# Comparing nanobody variants against acylphosphatase

The target is an acylphosphatase from Chlamydiota.

Target sequence: MKEIIQLHAVFKGNVQGVFFRQHIKEYAEKLNVKGYVKNLKNGSVEMIAISDKQTLQTLLDQIIKKPGQGSISNIEKNYSKQNLKKFENFEILY

Starting nanobody, numbered sequentially along the chain: EVQLVESGGGLVQPGGSLRLSCAASGFFFQIYYLSWVRQAPGKGLEWIGRISDEGSTNYNPSLKSLVTISRDNSKNTLYLQMNSLRAEDTATYYCARPRGLFSENLPGLGTLAYWGQGTTVTVSS

Computed backbone of the complex, before any changes:
């Protein structure tokens, strides 16, 4: 049985203005992961992703290994099992 | 350039305790599962256990009462605490990281892709 959880990740580095959110959306859609990415005012990118942990680990691995035109200098992440929002797709938000 | 460097080995008397460290660099330490493995002289590799990115541990059942694995993500360091050491615990101890983040790749030796040089523990009077 696969338990559904939330990954909250914040990507730091050269991650805005380089199509980073679009790369994340492409990977999430191929893995059928729901949630969102958005730019934060401090220059980082926030991701909320909902799936089983194995799928979320796969998503994160792809983002790290192939960030496109951007570069990641640090990642903050947290998994949680409480208060999961439902998403019908994976969206880029403002 | 993934690097793992073990330290803390040495000579210890039977019944003693020892804490090994593994300093990691070249990757985002906080997102990977990590393992300890040992190899006694003239023997094959023996998986000791692993710790998840969130701190959950799984151990080789034959060693579970003797070892504790922990990690400090702020220092990029993995630890192995060993207690009640016996002569048969004499070995070279390695920390290791899998190639990817998949949780299904974690028990045993088959997924471990990056290894340190090892630190030697000798249990002798």
């Amino acid at each position: 049985m696969k338990e559904i959880i939330q990954l909250h990740a914040v990507f730091k580095g050269n991650v805005q203005g380089v199509f980073f959110r679009q790369h994340i959306k492409e990977y999430a859609e191929k893995l059928n992961v729901k949630g969102y990415v958005k730019n934060l005012k401090n220059g980082s990118v926030e991701m909320i992703a909902i799936s089983d942990k194995q799928t979320l680990q796969t998503l994160l691995d792809q983002i790290i290994k192939k960030p496109g035109q951007g570069s990641i200098s640090n990642i903050e992440k947290n998994y949680s099992k409480q208060n999961l929002k439902k998403f019908e797709n994976f969206e880029i938000l403002y | 350039e993934v690097q793992l460097v073990e330290s803390g080995g040495g000579l210890v008397q039977p019944g003693g305790s020892l804490r090994l460290s593994c300093a990691a660099s070249g990757f985002f330490f906080q997102i990977y599962y990590l393992s300890w493995v040992r190899q006694a002289p003239g023997k094959g590799l023996e998986w000791i256990g692993r710790i998840s990115d969130e701190g959950s541990t799984n151990y080789n059942p034959s060693l579970k009462s003797l070892v504790t694995i922990s990690r400090d993500n702020s220092k990029n360091t993995l630890y192995l605490q060993m207690n009640s050491l016996r002569a048969e615990d004499t070995a070279t101890y390695y920390c290791a990281r899998p190639r990817g983040l998949f949780s299904e790749n974690l028990p045993g030796l088959g997924t471990l892709a990056y290894w340190g040089q090892g630190t030697t523990v000798t249990v002798s009077s």

Every structure and outcome described here comes from a model's prediction, not from an experiment.

## F28H+L101Y

Problem: The starting nanobody is our reference. Its Phe28, in CDR1, rests on target Ile64 and Ile72 through Ile75. Its Leu101, in CDR3, lies against target Gln57, Leu60 and Asp61. How does F28H+L101Y affect target engagement?

Solution: Much weaker engagement is predicted, with no reliable pose. Polar histidine and bulky tyrosine may each disturb a nonpolar contact.

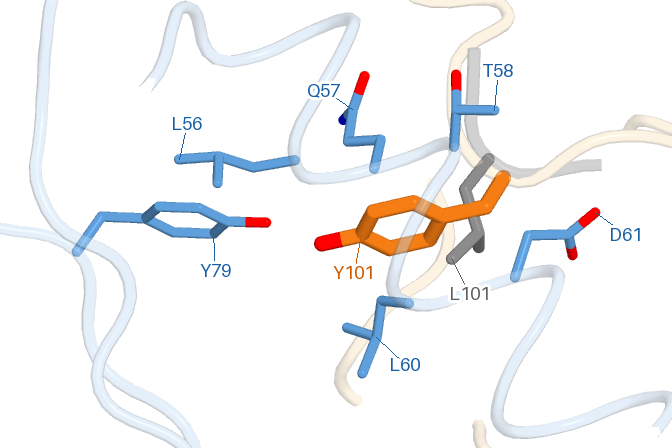
L101Y overlaid on the reference pose, with the old side chain gray, the new one orange, and target residues including Gln57, Leu60 and Asp61 blue. Here and below, any dashes link polar atoms that lie close in one sampled model; the text follows the consensus of the predictions, so the two can differ.

## F28G

Problem: F28G removes the binder's ring from the patch around target Ile64, Ile72 and Ile75. What is the verdict?

Solution: Strongly detrimental to predicted binding. The model cannot place the nanobody with confidence, probably because glycine has no side chain to cover those hydrophobic residues.

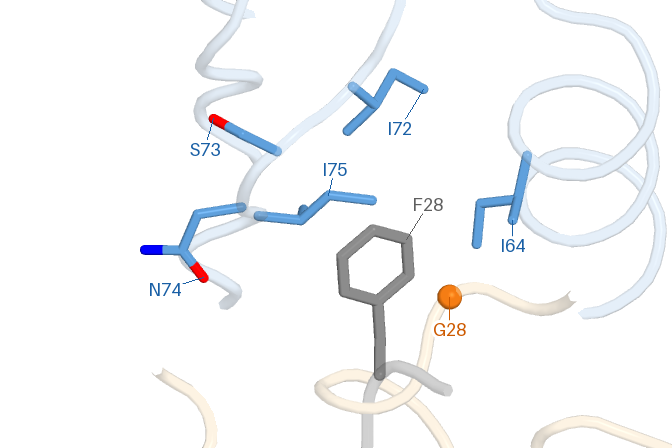
F28G beside target Ile64 and Ile72 through Ile75.

## Y33E+L101F

Problem: Binder Tyr33, in CDR1, grazes target Lys53 and Gln57, while binder Leu101 sits on the same helix. Does Y33E+L101F enhance binding?

Solution: No, predicted binding is greatly diminished, and the pose is uncertain. Phenylalanine may fit leucine's space poorly, though the new glutamate could also be responsible.

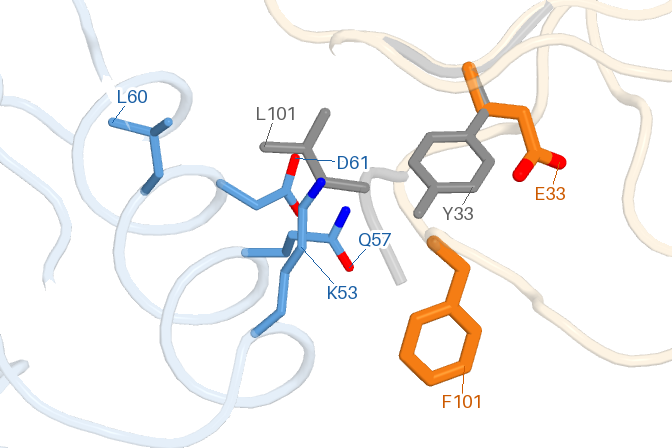
Y33E+L101F overlaid on the reference pose near target Lys53, Gln57, Leu60 and Asp61.

## L101K+F102H

Problem: In CDR3, Leu101 covers target Leu60, and binder Phe102 leans on target Gln54 and Thr58. Is binding tighter, looser or the same with L101K+F102H?

Solution: Far looser, the model predicts, and no convincing complex forms. Burying a charged lysine against target Leu60 is a plausible cost.

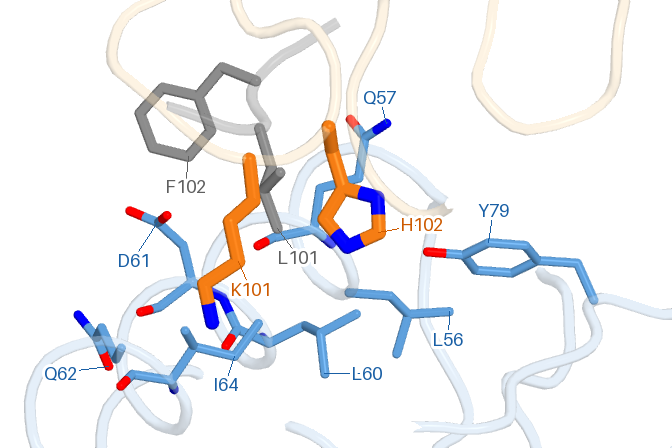
L101K+F102H overlaid on the reference pose near target Gln57, Leu60 and Asp61.

## Q30R+L101V

Problem: Binder Gln30, in CDR1, hydrogen-bonds to the backbone of target Ile75, and binder Leu101 nestles against the target helix. What does Q30R+L101V mean for engagement?

Solution: Expect much weaker engagement, without a dependable pose. Arginine may be too long to keep the hydrogen bond, and valine too short to fill leucine's place.

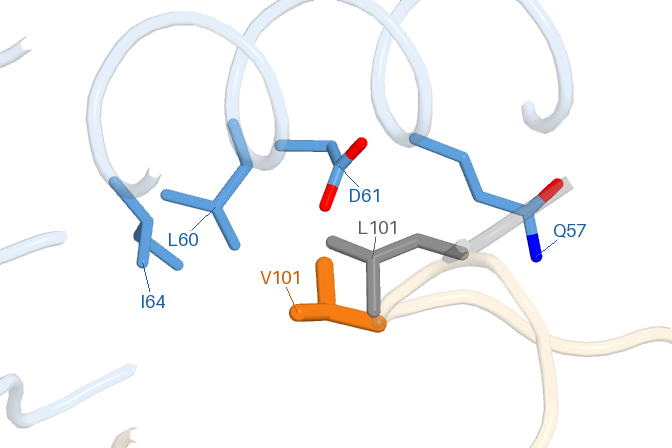
L101V with target Gln57, Leu60, Asp61 and Ile64.

## Y33R

Problem: Binder Tyr33 makes only glancing contact with target Lys53 and Gln57. What is the verdict on Y33R?

Solution: Detrimental in the prediction, and the pose becomes unclear. Tyrosine's sparse contacts do not explain the loss, although arginine's positive charge might be unwelcome near target Lys53.

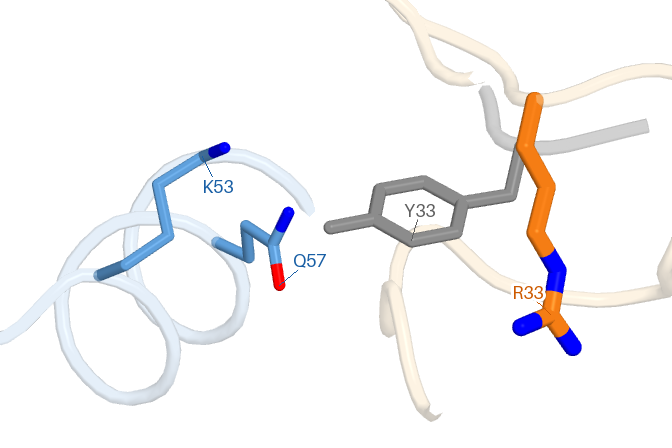
Y33R near target Lys53 and Gln57.

## I31A

Problem: Binder Ile31, in CDR1, is tucked against target Leu60 and Lys77. Is binding enhanced by I31A?

Solution: No, modelled binding drops sharply, leaving no trustworthy pose. Alanine's methyl group probably cannot reach the target's leucine or the hydrocarbon stretch of its lysine.

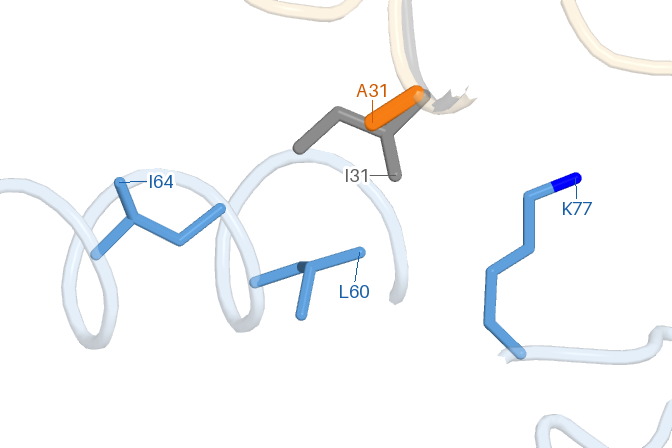
I31A overlaid on the reference pose with target Leu60, Ile64 and Lys77.

## Y33W+G100E

Problem: Binder Tyr33 skims target Lys53 and Gln57, and Gly100, in CDR3, skims target Asp61 and Lys65. Is Y33W+G100E tighter, looser or the same?

Solution: Looser by prediction, with an unresolved pose. Glutamate may be repelled by target Asp61, or tryptophan may crowd the edge of the interface.

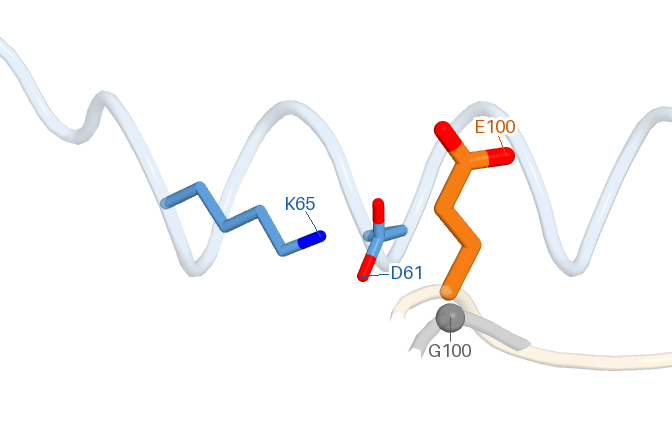
G100E near target Asp61 and Lys65.

## F28L+S103Q

Problem: Binder Phe28 covers the target's isoleucine patch, while Ser103, in CDR3, just brushes target Gln54 and Gln57. What happens to engagement with F28L+S103Q?

Solution: Weaker engagement is expected, and the placement is doubtful. Leucine stays hydrophobic but may cover less of the patch than a flat ring. The glutamine's effect cannot be separated out.

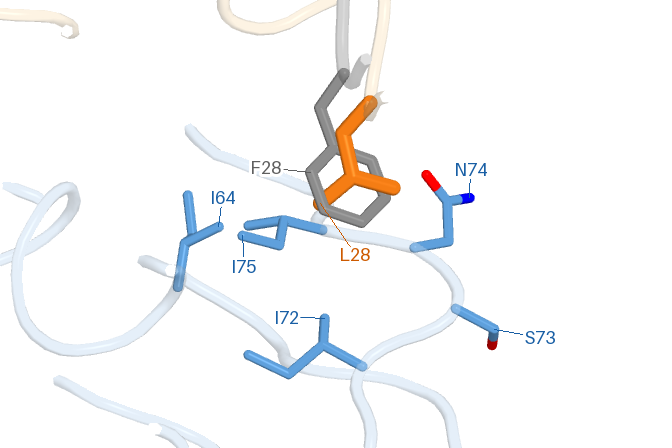
F28L against target Ile64 and Ile72 through Ile75.

## Y32R+G100S

Problem: Binder Tyr32, in CDR1, lightly touches target Asp61, and binder Gly100 grazes target Asp61 and Lys65. What is the verdict on Y32R+G100S?

Solution: About neutral in the model, so the starting design remains the reference. Binder Arg32 forms a salt bridge with target Asp61, which binder Ser100 only brushes. Binder Gln30, Ile31 and Phe102 gain contacts with target Asn74, Ile75 and Asp61, respectively. However, binder Asp53 and Glu54 lose their salt bridges to target Lys53, and that aspartate stops packing against target Lys77. The gains and losses plausibly cancel.

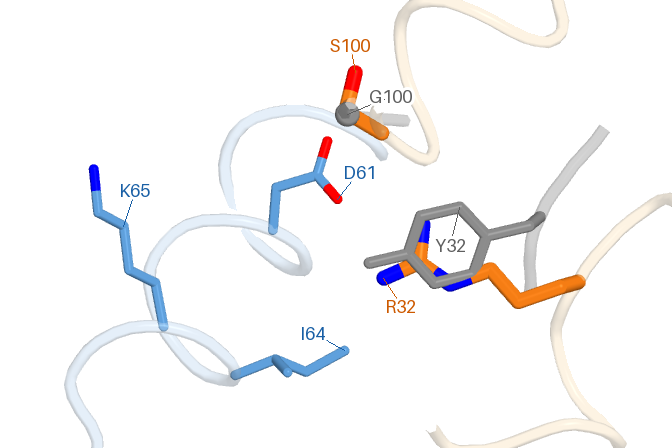
Y32R+G100S with target Asp61, Ile64 and Lys65.

## I31E+S103F

Problem: Binder Ile31 meets target Leu60 and Lys77, while binder Ser103 hardly reaches target Gln54 and Gln57. Does I31E+S103F enhance binding?

Solution: No, predicted binding is much diminished, and no clear pose emerges. Glutamate could in principle pair with the lysine, but burying its charge beside leucine may cost more. The added phenylalanine may also interfere.

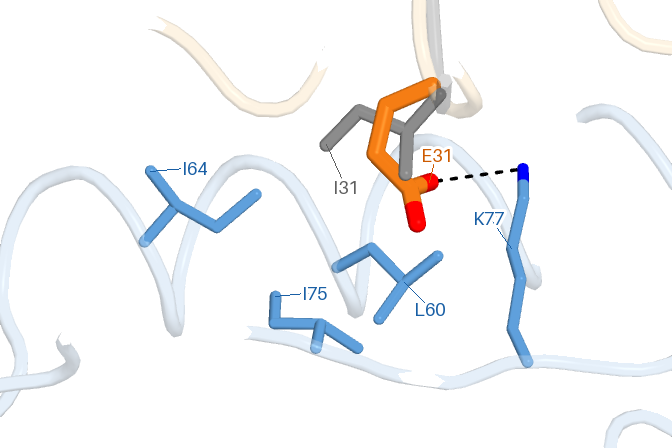
I31E among target Leu60, Ile64, Ile75 and Lys77.

## F28M+L101D

Problem: Binder Phe28 lies on the isoleucine patch, and binder Leu101 on target Gln57, Leu60 and Asp61. Does F28M+L101D make binding tighter, looser or the same?

Solution: Much looser, as computed, with no credible pose. Aspartate would trade hydrophobic contact for a negative charge beside target Asp61, and flexible methionine may be a poor substitute for the ring.

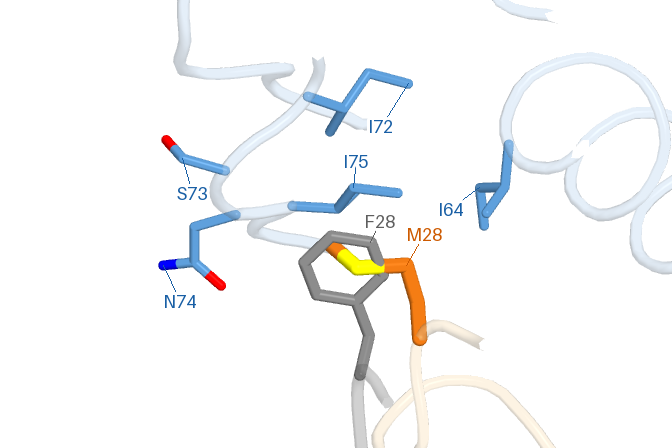
F28M beside target Ile64 and Ile72 through Ile75.

## Q30N+G100T

Problem: Binder Gln30 hydrogen-bonds to the backbone of target Ile75, and binder Gly100 sits just within reach of target Asp61 and Lys65. How does Q30N+G100T change engagement?

Solution: Stronger engagement is predicted, and this variant becomes the reference. Binder Asn30 keeps the hydrogen bond and Thr100 keeps the same light touch, so the contacts do not explain the gain. A shorter amide or the loss of a flexible glycine might steady the loops.

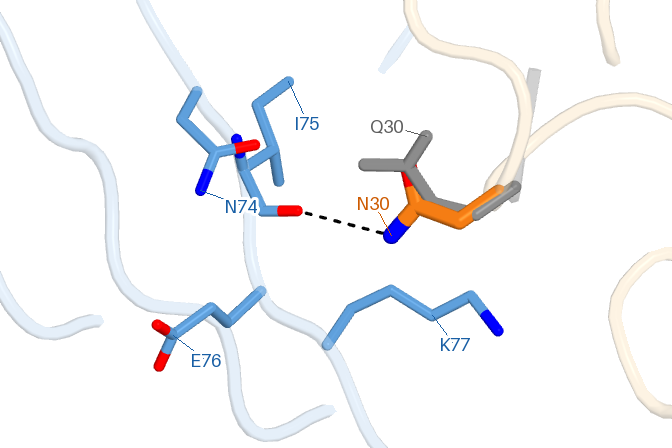
Q30N alongside target Asn74 through Lys77.

## F102H+E104T

Problem: In the new reference, binder Phe102 rests on target Gln54, and Glu104, also in CDR3, has no lasting target contact. What is the verdict on F102H+E104T?

Solution: Beneficial in the prediction, so both replacements carry forward. Binder His102 lies against target Gln57 and Thr58 and hydrogen-bonds to target Asp61 through both side chain and backbone. Binder Thr104 grazes target Gln57, while binder Ile31 loses contact with target Ile64.

Histidine's polar ring may suit this polar helix surface, though neither replacement is tested alone. The result also points to lysine as the likelier problem in L101K+F102H.

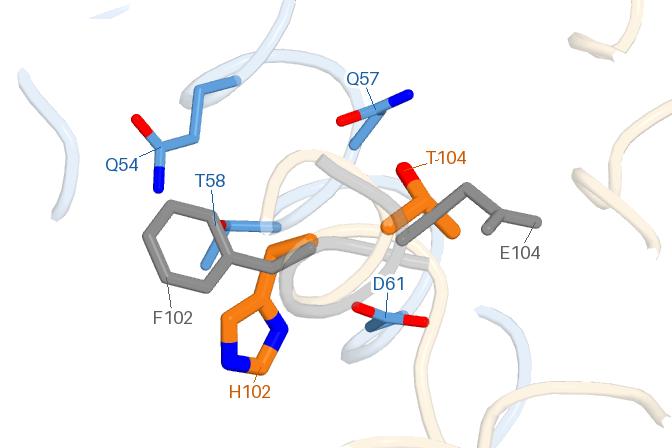
F102H+E104T with target Gln54, Gln57, Thr58 and Asp61.

## E54W

Problem: Binder Glu54, in CDR2, forms a salt bridge with target Lys53 and leans on target Tyr79. Is binding enhanced by E54W?

Solution: No, computed binding falls steeply. Tryptophan rests against target Lys53, but the salt bridge and the tyrosine contact disappear. Extra bulk seems unable to replace the charge pairing.

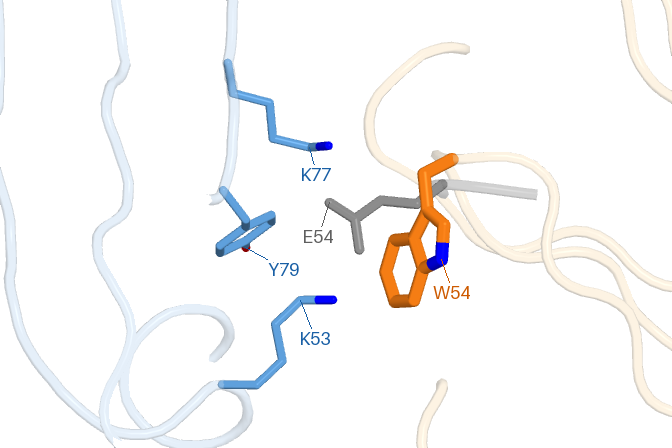
E54W near target Lys53, Lys77 and Tyr79.

## F28M+N30Y

Problem: Binder Phe28 covers the isoleucine patch, and binder Asn30 hydrogen-bonds to the backbone of target Ile75. Is binding tighter, looser or the same after F28M+N30Y?

Solution: Far looser in the model, which finds no reliable pose. Methionine lacks the flat ring, and tyrosine probably cannot reproduce the small amide's bonding geometry. Either could drive the loss.

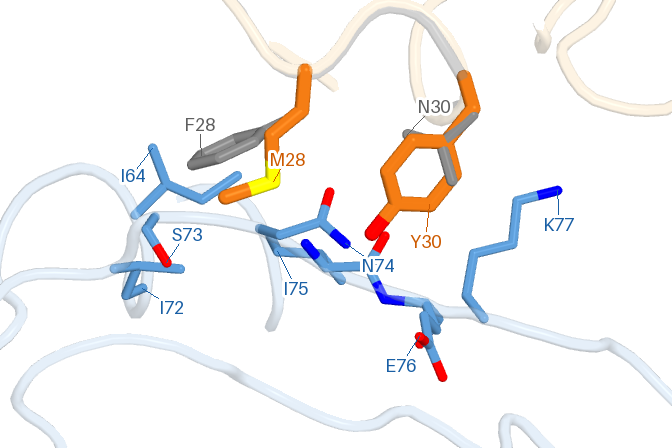
F28M+N30Y overlaid on the reference pose near target Ile64 and Ile72 through Lys77.

## I31L

Problem: In the current reference, binder Ile31 lies against target Lys77. What is the consequence of I31L for engagement?

Solution: Stronger engagement is expected, and the replacement joins the reference. Binder Leu31 keeps the lysine contact and also reaches target Ile75. Leucine matches isoleucine in size but branches farther from the backbone, which seems to fit this surface better.

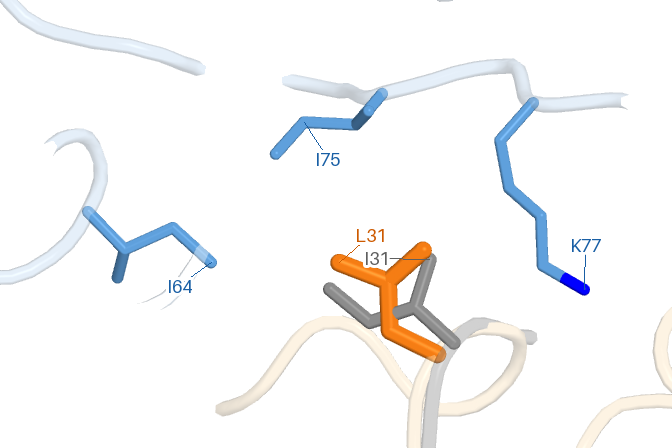
I31L with target Ile64, Ile75 and Lys77.

## L31V

Problem: Binder Leu31 spans target Ile75 and Lys77. What is the verdict on L31V?

Solution: Detrimental to predicted binding, so leucine stays. Valine touches target Leu60 and Lys77 but loses Ile75, while binder Asn30 gains a backbone hydrogen bond to target Lys77. The new contacts apparently do not make up for valine's shorter reach.

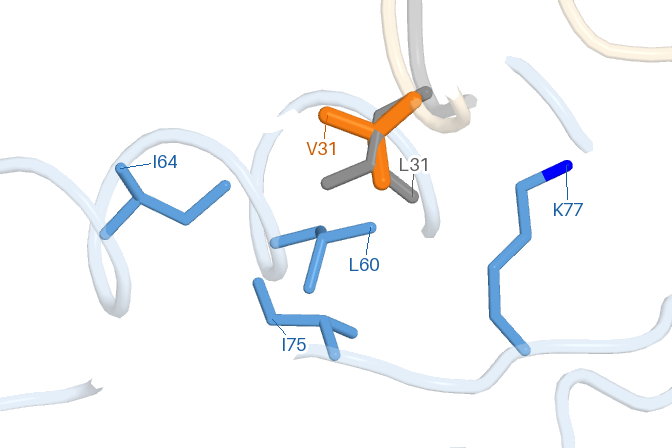
L31V among target Leu60, Ile64, Ile75 and Lys77.

## What this target wants from a binder

The best design carries Q30N+I31L+G100T+F102H+E104T. It ranks far above the start in the predictions and has a confidently modelled interface.

Final sequence: EVQLVESGGGLVQPGGSLRLSCAASGFFFNLYYLSWVRQAPGKGLEWIGRISDEGSTNYNPSLKSLVTISRDNSKNTLYLQMNSLRAEDTATYYCARPRTLHSTNLPGLGTLAYWGQGTTVTVSS

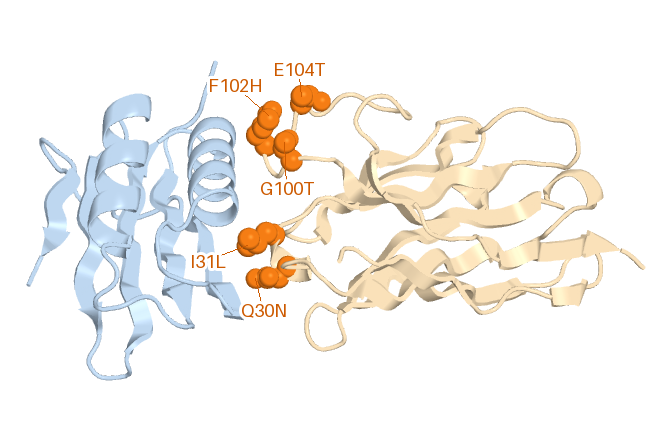
The final complex, with the target pale blue, the binder pale orange and side chains that differ from the start shown as orange spheres.

In CDR1, the predictions favor aromatic Phe28 over the target's isoleucine patch, an amide at position 30 bonded to the backbone of target Ile75, and Leu31 against target Ile75 and Lys77. In CDR2, they favor keeping the acids: binder Asp53 pairs with target Lys53 and Lys77, and binder Glu54 with target Lys53. In CDR3, they favor hydrophobic Leu101 on target Leu60, with binder His102 hydrogen-bonding to target Asp61.

The predictions argue against stripping the side chain from binder position 28, shrinking position 31, putting arginine at 33, or trading the acid at 54 for tryptophan. Every variant that replaces binder Leu101 also fares much worse, although each includes another replacement, so the case for keeping that leucine is consistent but indirect.